# Shaping a nanobody against a CAP-Gly domain-containing protein

The target is a CAP-Gly domain-containing protein: MGKYNPEEAARREAEKKREEEEEENAVKKIAVNDRCLVSVPGQPVRKGQVMYVGKTEFKPGWWVGIKYDEPMGKNDGTVAGKQYFSCAPKYGGFVKPIHVEVGDFPEDDDLGLDDEL

The starting nanobody, numbered sequentially rather than by an antibody scheme: DVQLVESGGGSVQAGGSLRLSCAASGKTFGIGTMGWFRQAPGKEREGVAAGSTTSSGTYYADSVKGRFTVSLDNAENTVYLQMNSLKPEDTALYYCAASRLGLLAALDPDYIDYWGQGTQVTVSS

The predicted pose of the binder on its target:
């Protein structure tokens, strides 16, 4: 089971390259201040505002910092002592760019619930 | 489409001060980092200082820490560089830079989205 297989290594390398290109393409479409939906598998969909796009010290790769409209995050924009953006506690989170859809996603109006008749 | 216009360059004697400014115009929504790079003759362009538009985070090259201060005015889309205790080694063409990315990625010139034309700073001994 530990035998090196050049054909499997080549397939894994091609898949990594494709994933890197997808992540880079997704990052190019995301800008600070964009409204967004965040859809992480196994978690509720949340609306928010993009506050950070880029690299971080806590994990390699591209990351998107989100200020959620509700306290559905993990932080206040600071992770492991480094501030990437600023928001109220529990409103901030970091997600991979593939989970972020930017677009016309206005903050919910509380009156919307009252208009259910 | 963003335009960056620098001003404030010039000639000073060693120990002097200069203040650079750079105004961004156009579609400035979405800029996450603004800052300054410099290029001396025969050398590669290098990051000098940068600030975040969404936090109080800043970056300074080791060679300028304690002497230079970057500041941002988000309402005016303007970044400043206060340069104190200038040395002949600070002589360079200074470029305003802006990126949609956060500070860590924006320290690499390959990740800068917009560049100014540059303003010359000359420090004589």
């Amino acid at each position: 089971m530990g035998k090196y297989n050049p054909e499997e290594a080549a397939r894994r390398e091609a898949e990594k390259k494709r994933e890197e290109e997808e992540e880079e393409n997704a990052v190019k479409k995301i800008a600070v201040n964009d409204r967004c939906l965040v859809s992480v598998p196994g978690q509720p969909v949340r609306k928010g505002q993009v506050m950070y796009v880029g690299k971080t010290e806590f994990k390699p790769g591209w990351w998107v910092g989100i200020k959620y409209d509700e306290p559905m995050g993990k932080n206040d924009g600071t992770v492991a002592g480094k501030q990437y953006f600023s928001c109220a506690p529990k409103y901030g989170g970091f997600v991979k760019p593939i989970h972020v859809e930017v677009g016309d996603f206005p903050e919910d109006d509380d009156l919307g619930l009252d208009d259910e008749l | 489409d963003v335009q960056l216009v620098e001003s404030g360059g010039g000639s000073v004697q060693a120990g002097g001060s200069l203040r650079l400014s750079c105004a961004a115009s156009g579609k400035t929504f979405g800029i996450g980092t603004m800052g300054w790079f410099r290029q001396a003759p025969g050398k590669e362009r290098e990051g000098v200082a940068a600030g975040s538009t969404t936090s109080s985070g800043t970056y300074y090259a080791d060679s300028v820490k304690g002497r230079f201060t970057v500041s941002l005015d988000n309402a005016e889309n303007t970044v400043y560089l206060q340069m104190n205790s200038l040395k002949p080694e600070d002589t360079a063409l200074y470029y305003c830079a802006a990126s949609r990315l956060g500070l860590l990625a924006a320290l690499d010139p390959d990740y800068i989205d917009y560049w100014g034309q540059g303003t010359q700073v000359t420090v004589s001994s």

All structures and effects described here are computed predictions, and none has been confirmed by experiment.

## CDR1, CDR2 and binder position 104

What does S52D + L104Y do to the starting nanobody? Predicted binding is reduced. In the parent, the best design so far, S52 grazes target Y84 and L104 rests against target K55, T56 and K82. The variant has no reliable modelled pose, so a misplaced charge or an oversized ring is only a possible cause.

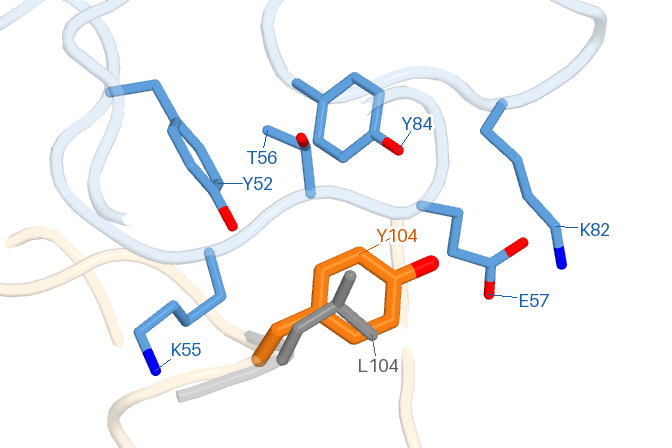
L104Y near target K55, T56 and K82, with the old side chain gray, the new one orange and target residues blue. These views use one predicted model apiece and draw its polar contacts as dashes; the text goes by what most predictions agree on, which may be fewer bonds.

How does F29H + S52L fare? It is predicted to bind more tightly and becomes the parent. In CDR1, H29 keeps the contact with target N33 and adds a hydrogen bond to target D34, which a phenylalanine ring cannot offer. In CDR2, L52 lays a nonpolar side chain against target Y52 and Y84. Either mutation could account for the gain.

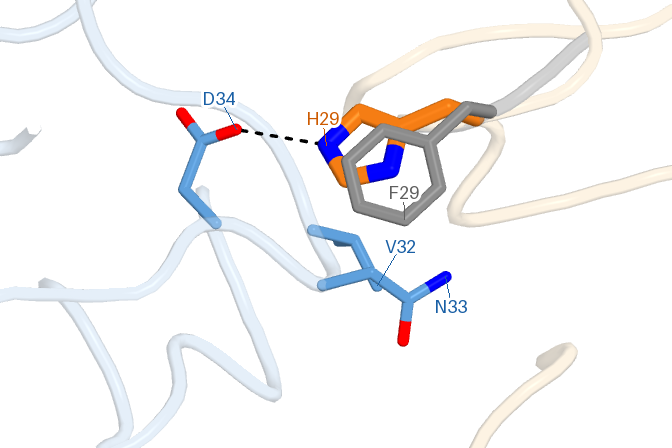
F29H beside target V32, N33 and D34.

## The middle of CDR3

What happens with G102L + L104I? Predicted binding is sharply reduced, and the variant cannot be placed with confidence. The parent's G102 forms a backbone hydrogen bond with the backbone of target V53. Such a close approach may leave no room for leucine, although branching at binder position 104 could also disturb packing on target K55 and T56.

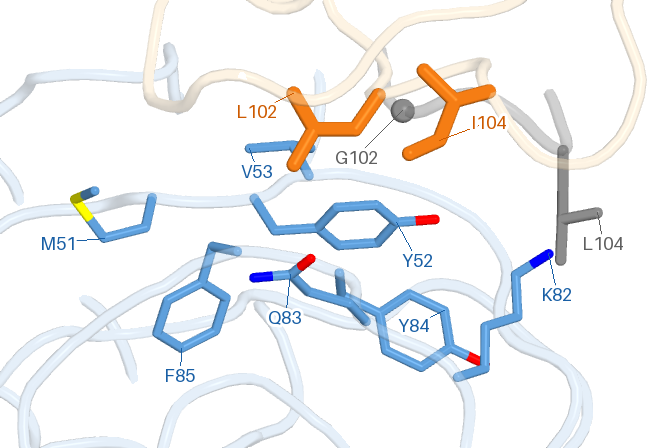
G102L + L104I with target Y52, V53 and Y84.

And G30V + L101W? This is expected to be a much weaker binder. The parent's L101 lies against target V53 and W62, while its G30, in CDR1, skims target A31 and V32. Both replacements are larger, so crowding is plausible, but there is no dependable pose to show it.

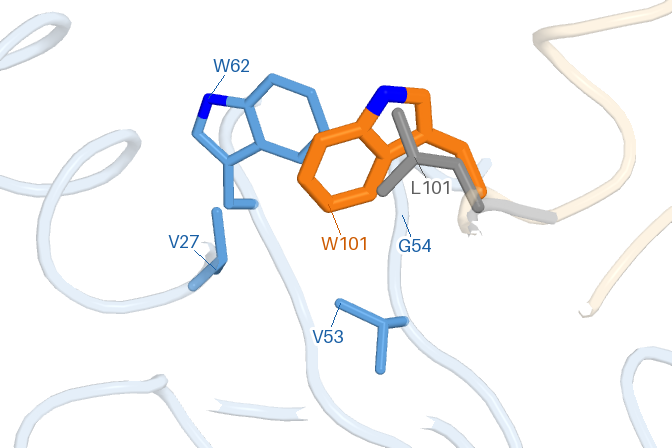
L101W near target V27, V53 and W62.

What is the effect of L101R + L103I? The variant is predicted to bind far more weakly. Binder R101 still touches target V53 but no longer W62, and binder I103 loses leucine's faint contact with target Y52. Binder R100 also trades its hydrogen bond to target V27 for one to V32. A charged side chain probably suits the hydrophobic V53 and W62 patch poorly.

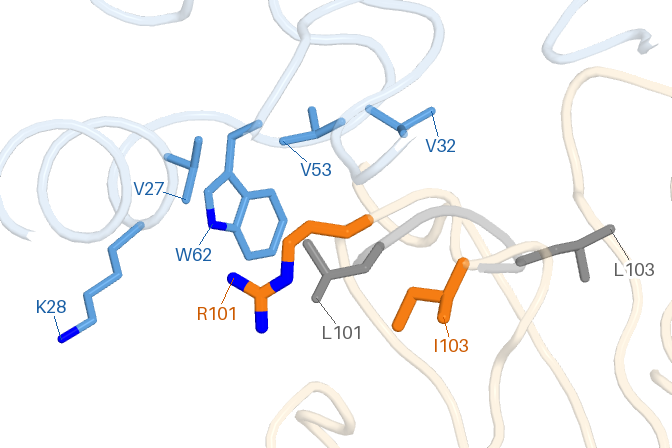
L101R + L103I with target V27, V32, V53 and W62.

## CDR2 and CDR3 side by side

Where does L52S + L104G lead? Predicted binding is greatly reduced. Binder position 52 lets go of target Y52 and Y84, and binder position 104 of target K55 and T56. Removing both leucines appears to cost more than binder R100 recovers through new packing on target K28 and A31.

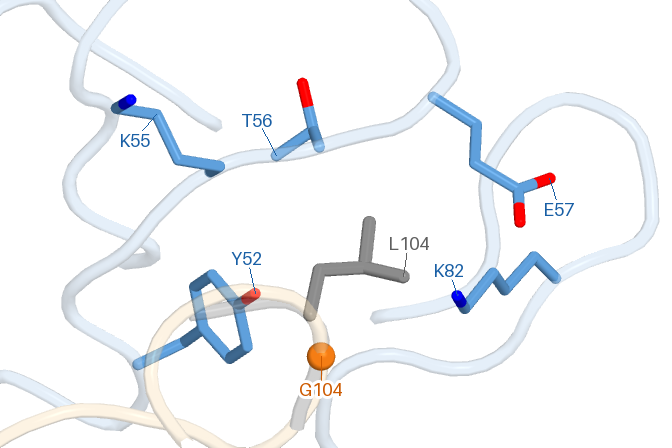
L104G beside target K55, T56 and E57.

What about S55V + R100K + L104V? A much weaker binder is expected. In the parent, S55 nestles against target Q83 and F85, R100 hydrogen-bonds to the backbone of target V27, and L104 covers target K55 and T56. Even modest changes of shape and reach might upset these contacts, but without a credible pose the cause stays open.

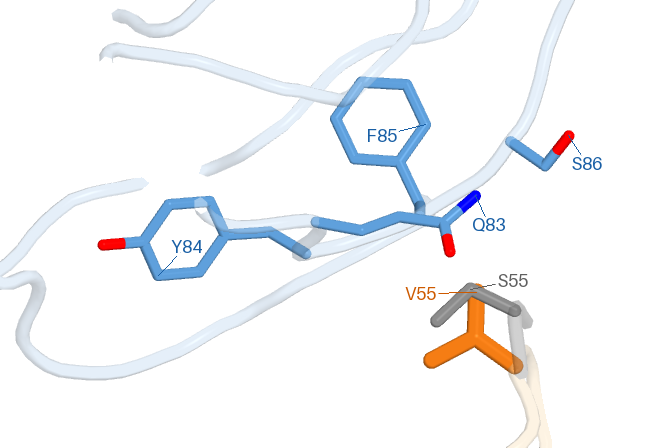
S55V among target Q83, Y84, F85 and S86.

## Along the CDR3 loop

How does the nanobody respond to R100I + L101R? It is predicted to bind more weakly. Binder I100 cannot make arginine's side-chain hydrogen bond and only brushes target A31 and V32. Binder R101 takes over that role, bonding to the backbone of target V27 and I30 and leaning on K28, but it leaves target V53 and W62. The polar contacts apparently do not replace that hydrophobic packing.

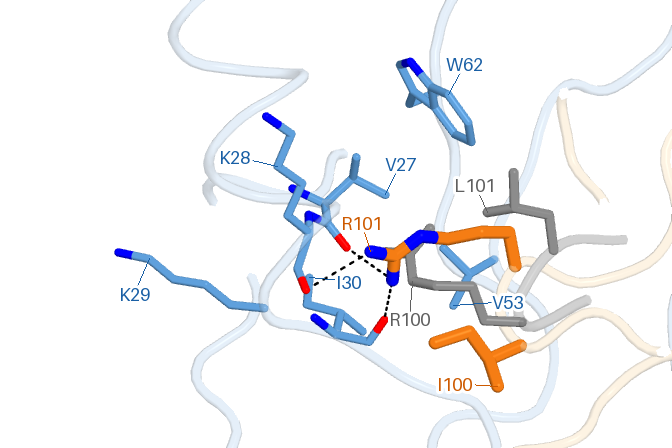
R100I + L101R with target V27, K28, I30 and W62.

What follows from G32A + A105D + L107F? Predicted binding is reduced. In CDR1, A32 firms up a light contact with target V32, while binder position 107 has no lasting contact before or after. The parent's A105 is likewise unengaged, whereas D105 forms a salt bridge with target K82 but also presses against target E57. Repulsion between the two acids may outweigh the new attractions.

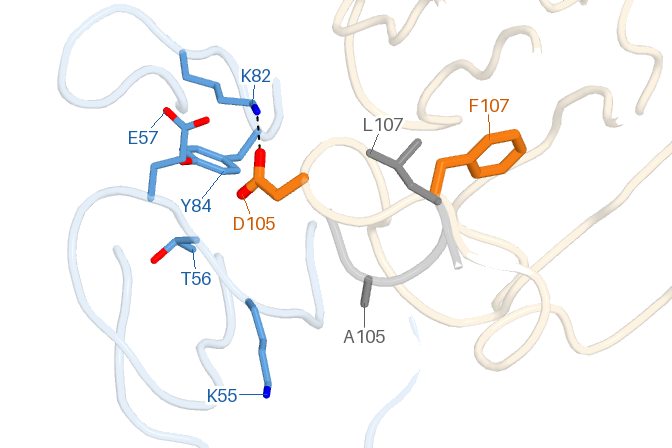
A105D + L107F near target E57 and K82, with the old binder laid onto the new pose.

What does L101G + L103T do? The variant is predicted to bind far more weakly, with no trustworthy pose. Glycine removes the side chain that meets target V53 and W62, a likely cost. The parent's L103 only grazes target Y52, but it could still matter to the loop's shape.

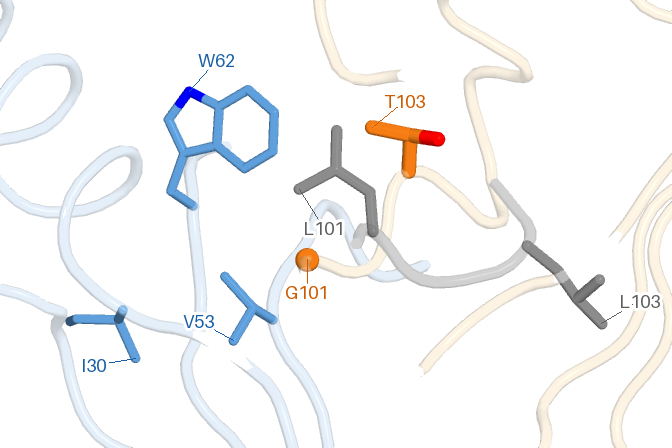
L101G + L103T near target I30, V53 and W62.

How does L101Y + A105V compare with the parent? Predicted binding is greatly improved, and both mutations are carried forward. Binder Y101 keeps hold of target V53 and W62, binder V105 now packs against target G54, K55 and W62, and binder Y111 gains a hydrogen bond to target E24. An aromatic ring and a small hydrophobic side chain seem to cover the surface around W62 more fully, though their contributions cannot be separated.

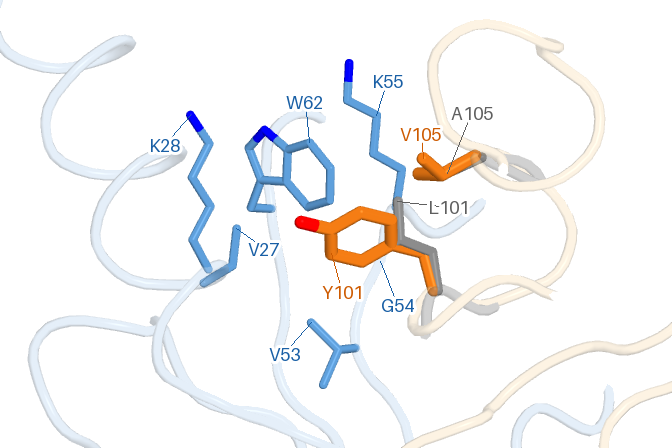
L101Y + A105V with target V53, G54, K55 and W62.

## Around target D34 and Q83

What comes of H29Y + S55G + G57R? The variant is expected to be a stronger binder and becomes the parent. Binder Y29 keeps a hydrogen bond to target D34 and also reaches the backbone of N33 and D34. Where glycine hardly met the target, binder R57 forms a salt bridge with target E57, hydrogen-bonds to Q83 and packs along K82 and Q83. Binder S56 adds a backbone hydrogen bond to target Q83. Together these seem to outweigh the like charge of target K82, looser contact at binder G55 and a lost backbone bond between binder G30 and target V32.

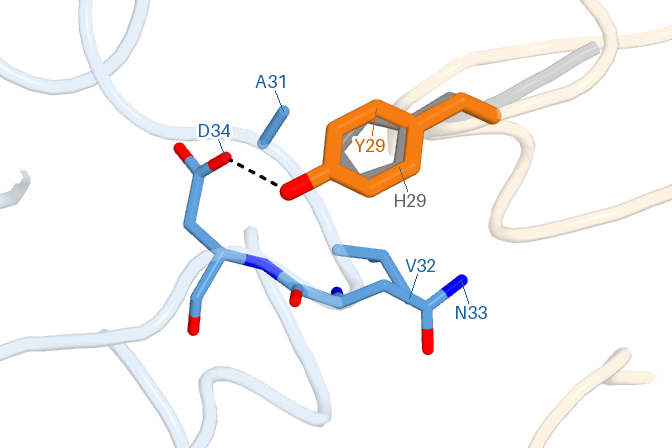
H29Y beside target A31, V32, N33 and D34.

How does Y29R + L52F + V105T turn out? Predicted binding is strongly reduced. Binder R29 makes a salt bridge with target D34, but binder F52 exchanges target Y52 for Q83, and binder T105 gives up packing on target G54 and K55 for a hydrogen bond to the K55 backbone. Elsewhere, binder S56 loses its side-chain bond to target Q83, R57 its salt bridge with target E57, and Y111 its packing on target E24. The new polar contacts probably cannot offset such scattered losses.

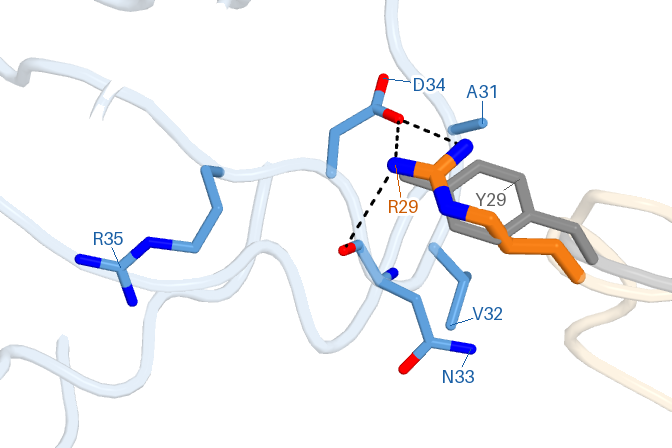
Y29R near target N33, D34 and R35.

What happens with G30Y + Y101V? This variant is predicted to bind much more weakly. Binder Y30 settles on target A31, N33 and D34, but its neighbour Y29 loses its side-chain hydrogen bonds there, suggesting competition for space. Binder V101 touches target V53 but not W62, perhaps because it is too short.

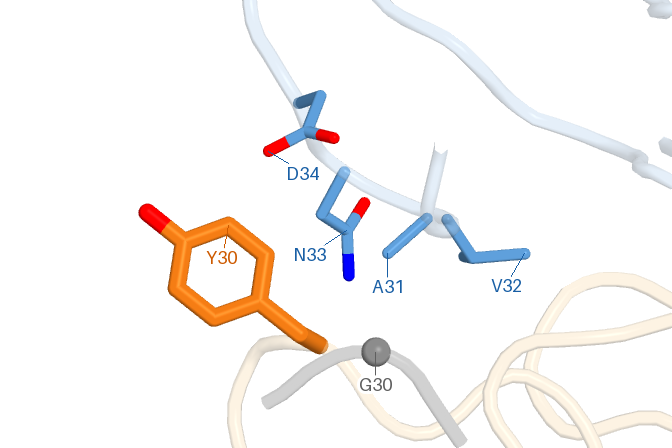
G30Y with target A31, N33 and D34.

And G32D + S56R? Predicted binding is greatly reduced, and no convincing pose emerges. The parent's G32 sits close to the nonpolar target V32, and its S56 hydrogen-bonds to target Q83. A charge at the first site or a long side chain at the second could interfere, but the contacts cannot say which.

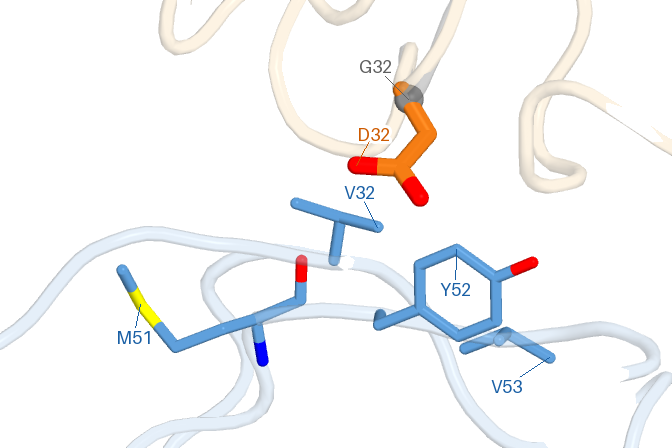
G32D near target V32, M51 and Y52, with the variant laid onto the earlier design's pose.

## The whole interface

The best design carries F29Y + S52L + S55G + G57R + L101Y + A105V. It has a confidently modelled interface and is predicted to bind far more tightly than the starting nanobody.

Its sequence: DVQLVESGGGSVQAGGSLRLSCAASGKTYGIGTMGWFRQAPGKEREGVAAGLTTGSRTYYADSVKGRFTVSLDNAENTVYLQMNSLKPEDTALYYCAASRYGLLVALDPDYIDYWGQGTQVTVSS

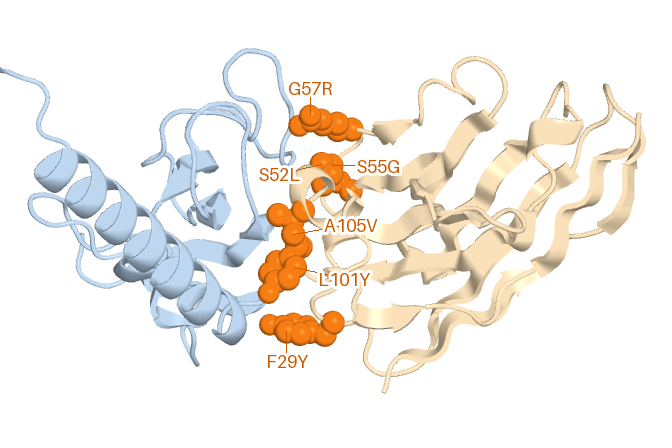
The final complex, with the target pale blue, the binder pale orange and side chains that differ from the start as orange spheres.

Because mutations always come in groups here, preferences at single positions are inferences. In CDR3, the predictions favor hydrophobic cover around target V53 and W62: tyrosine or leucine at binder position 101, valine at 105 and tyrosine at 111. They also favor keeping binder R100 for bonds to the target backbone near V27, G102 for its close approach to target V53, and L104 against target K55 and T56.

In CDR2, they favor leucine at 52 against target Y52 and Y84, small hydrogen-bonding residues at 54 and 56, and arginine at 57 toward target E57 and Q83. In CDR1, they favor a hydrogen-bonding ring at 29, facing target N33 and D34.

They argue against enlarging binder glycines 30, 32 and 102, replacing R100 or L104, placing an acid beside target E57, or giving binder position 101 a charged, small or very bulky side chain.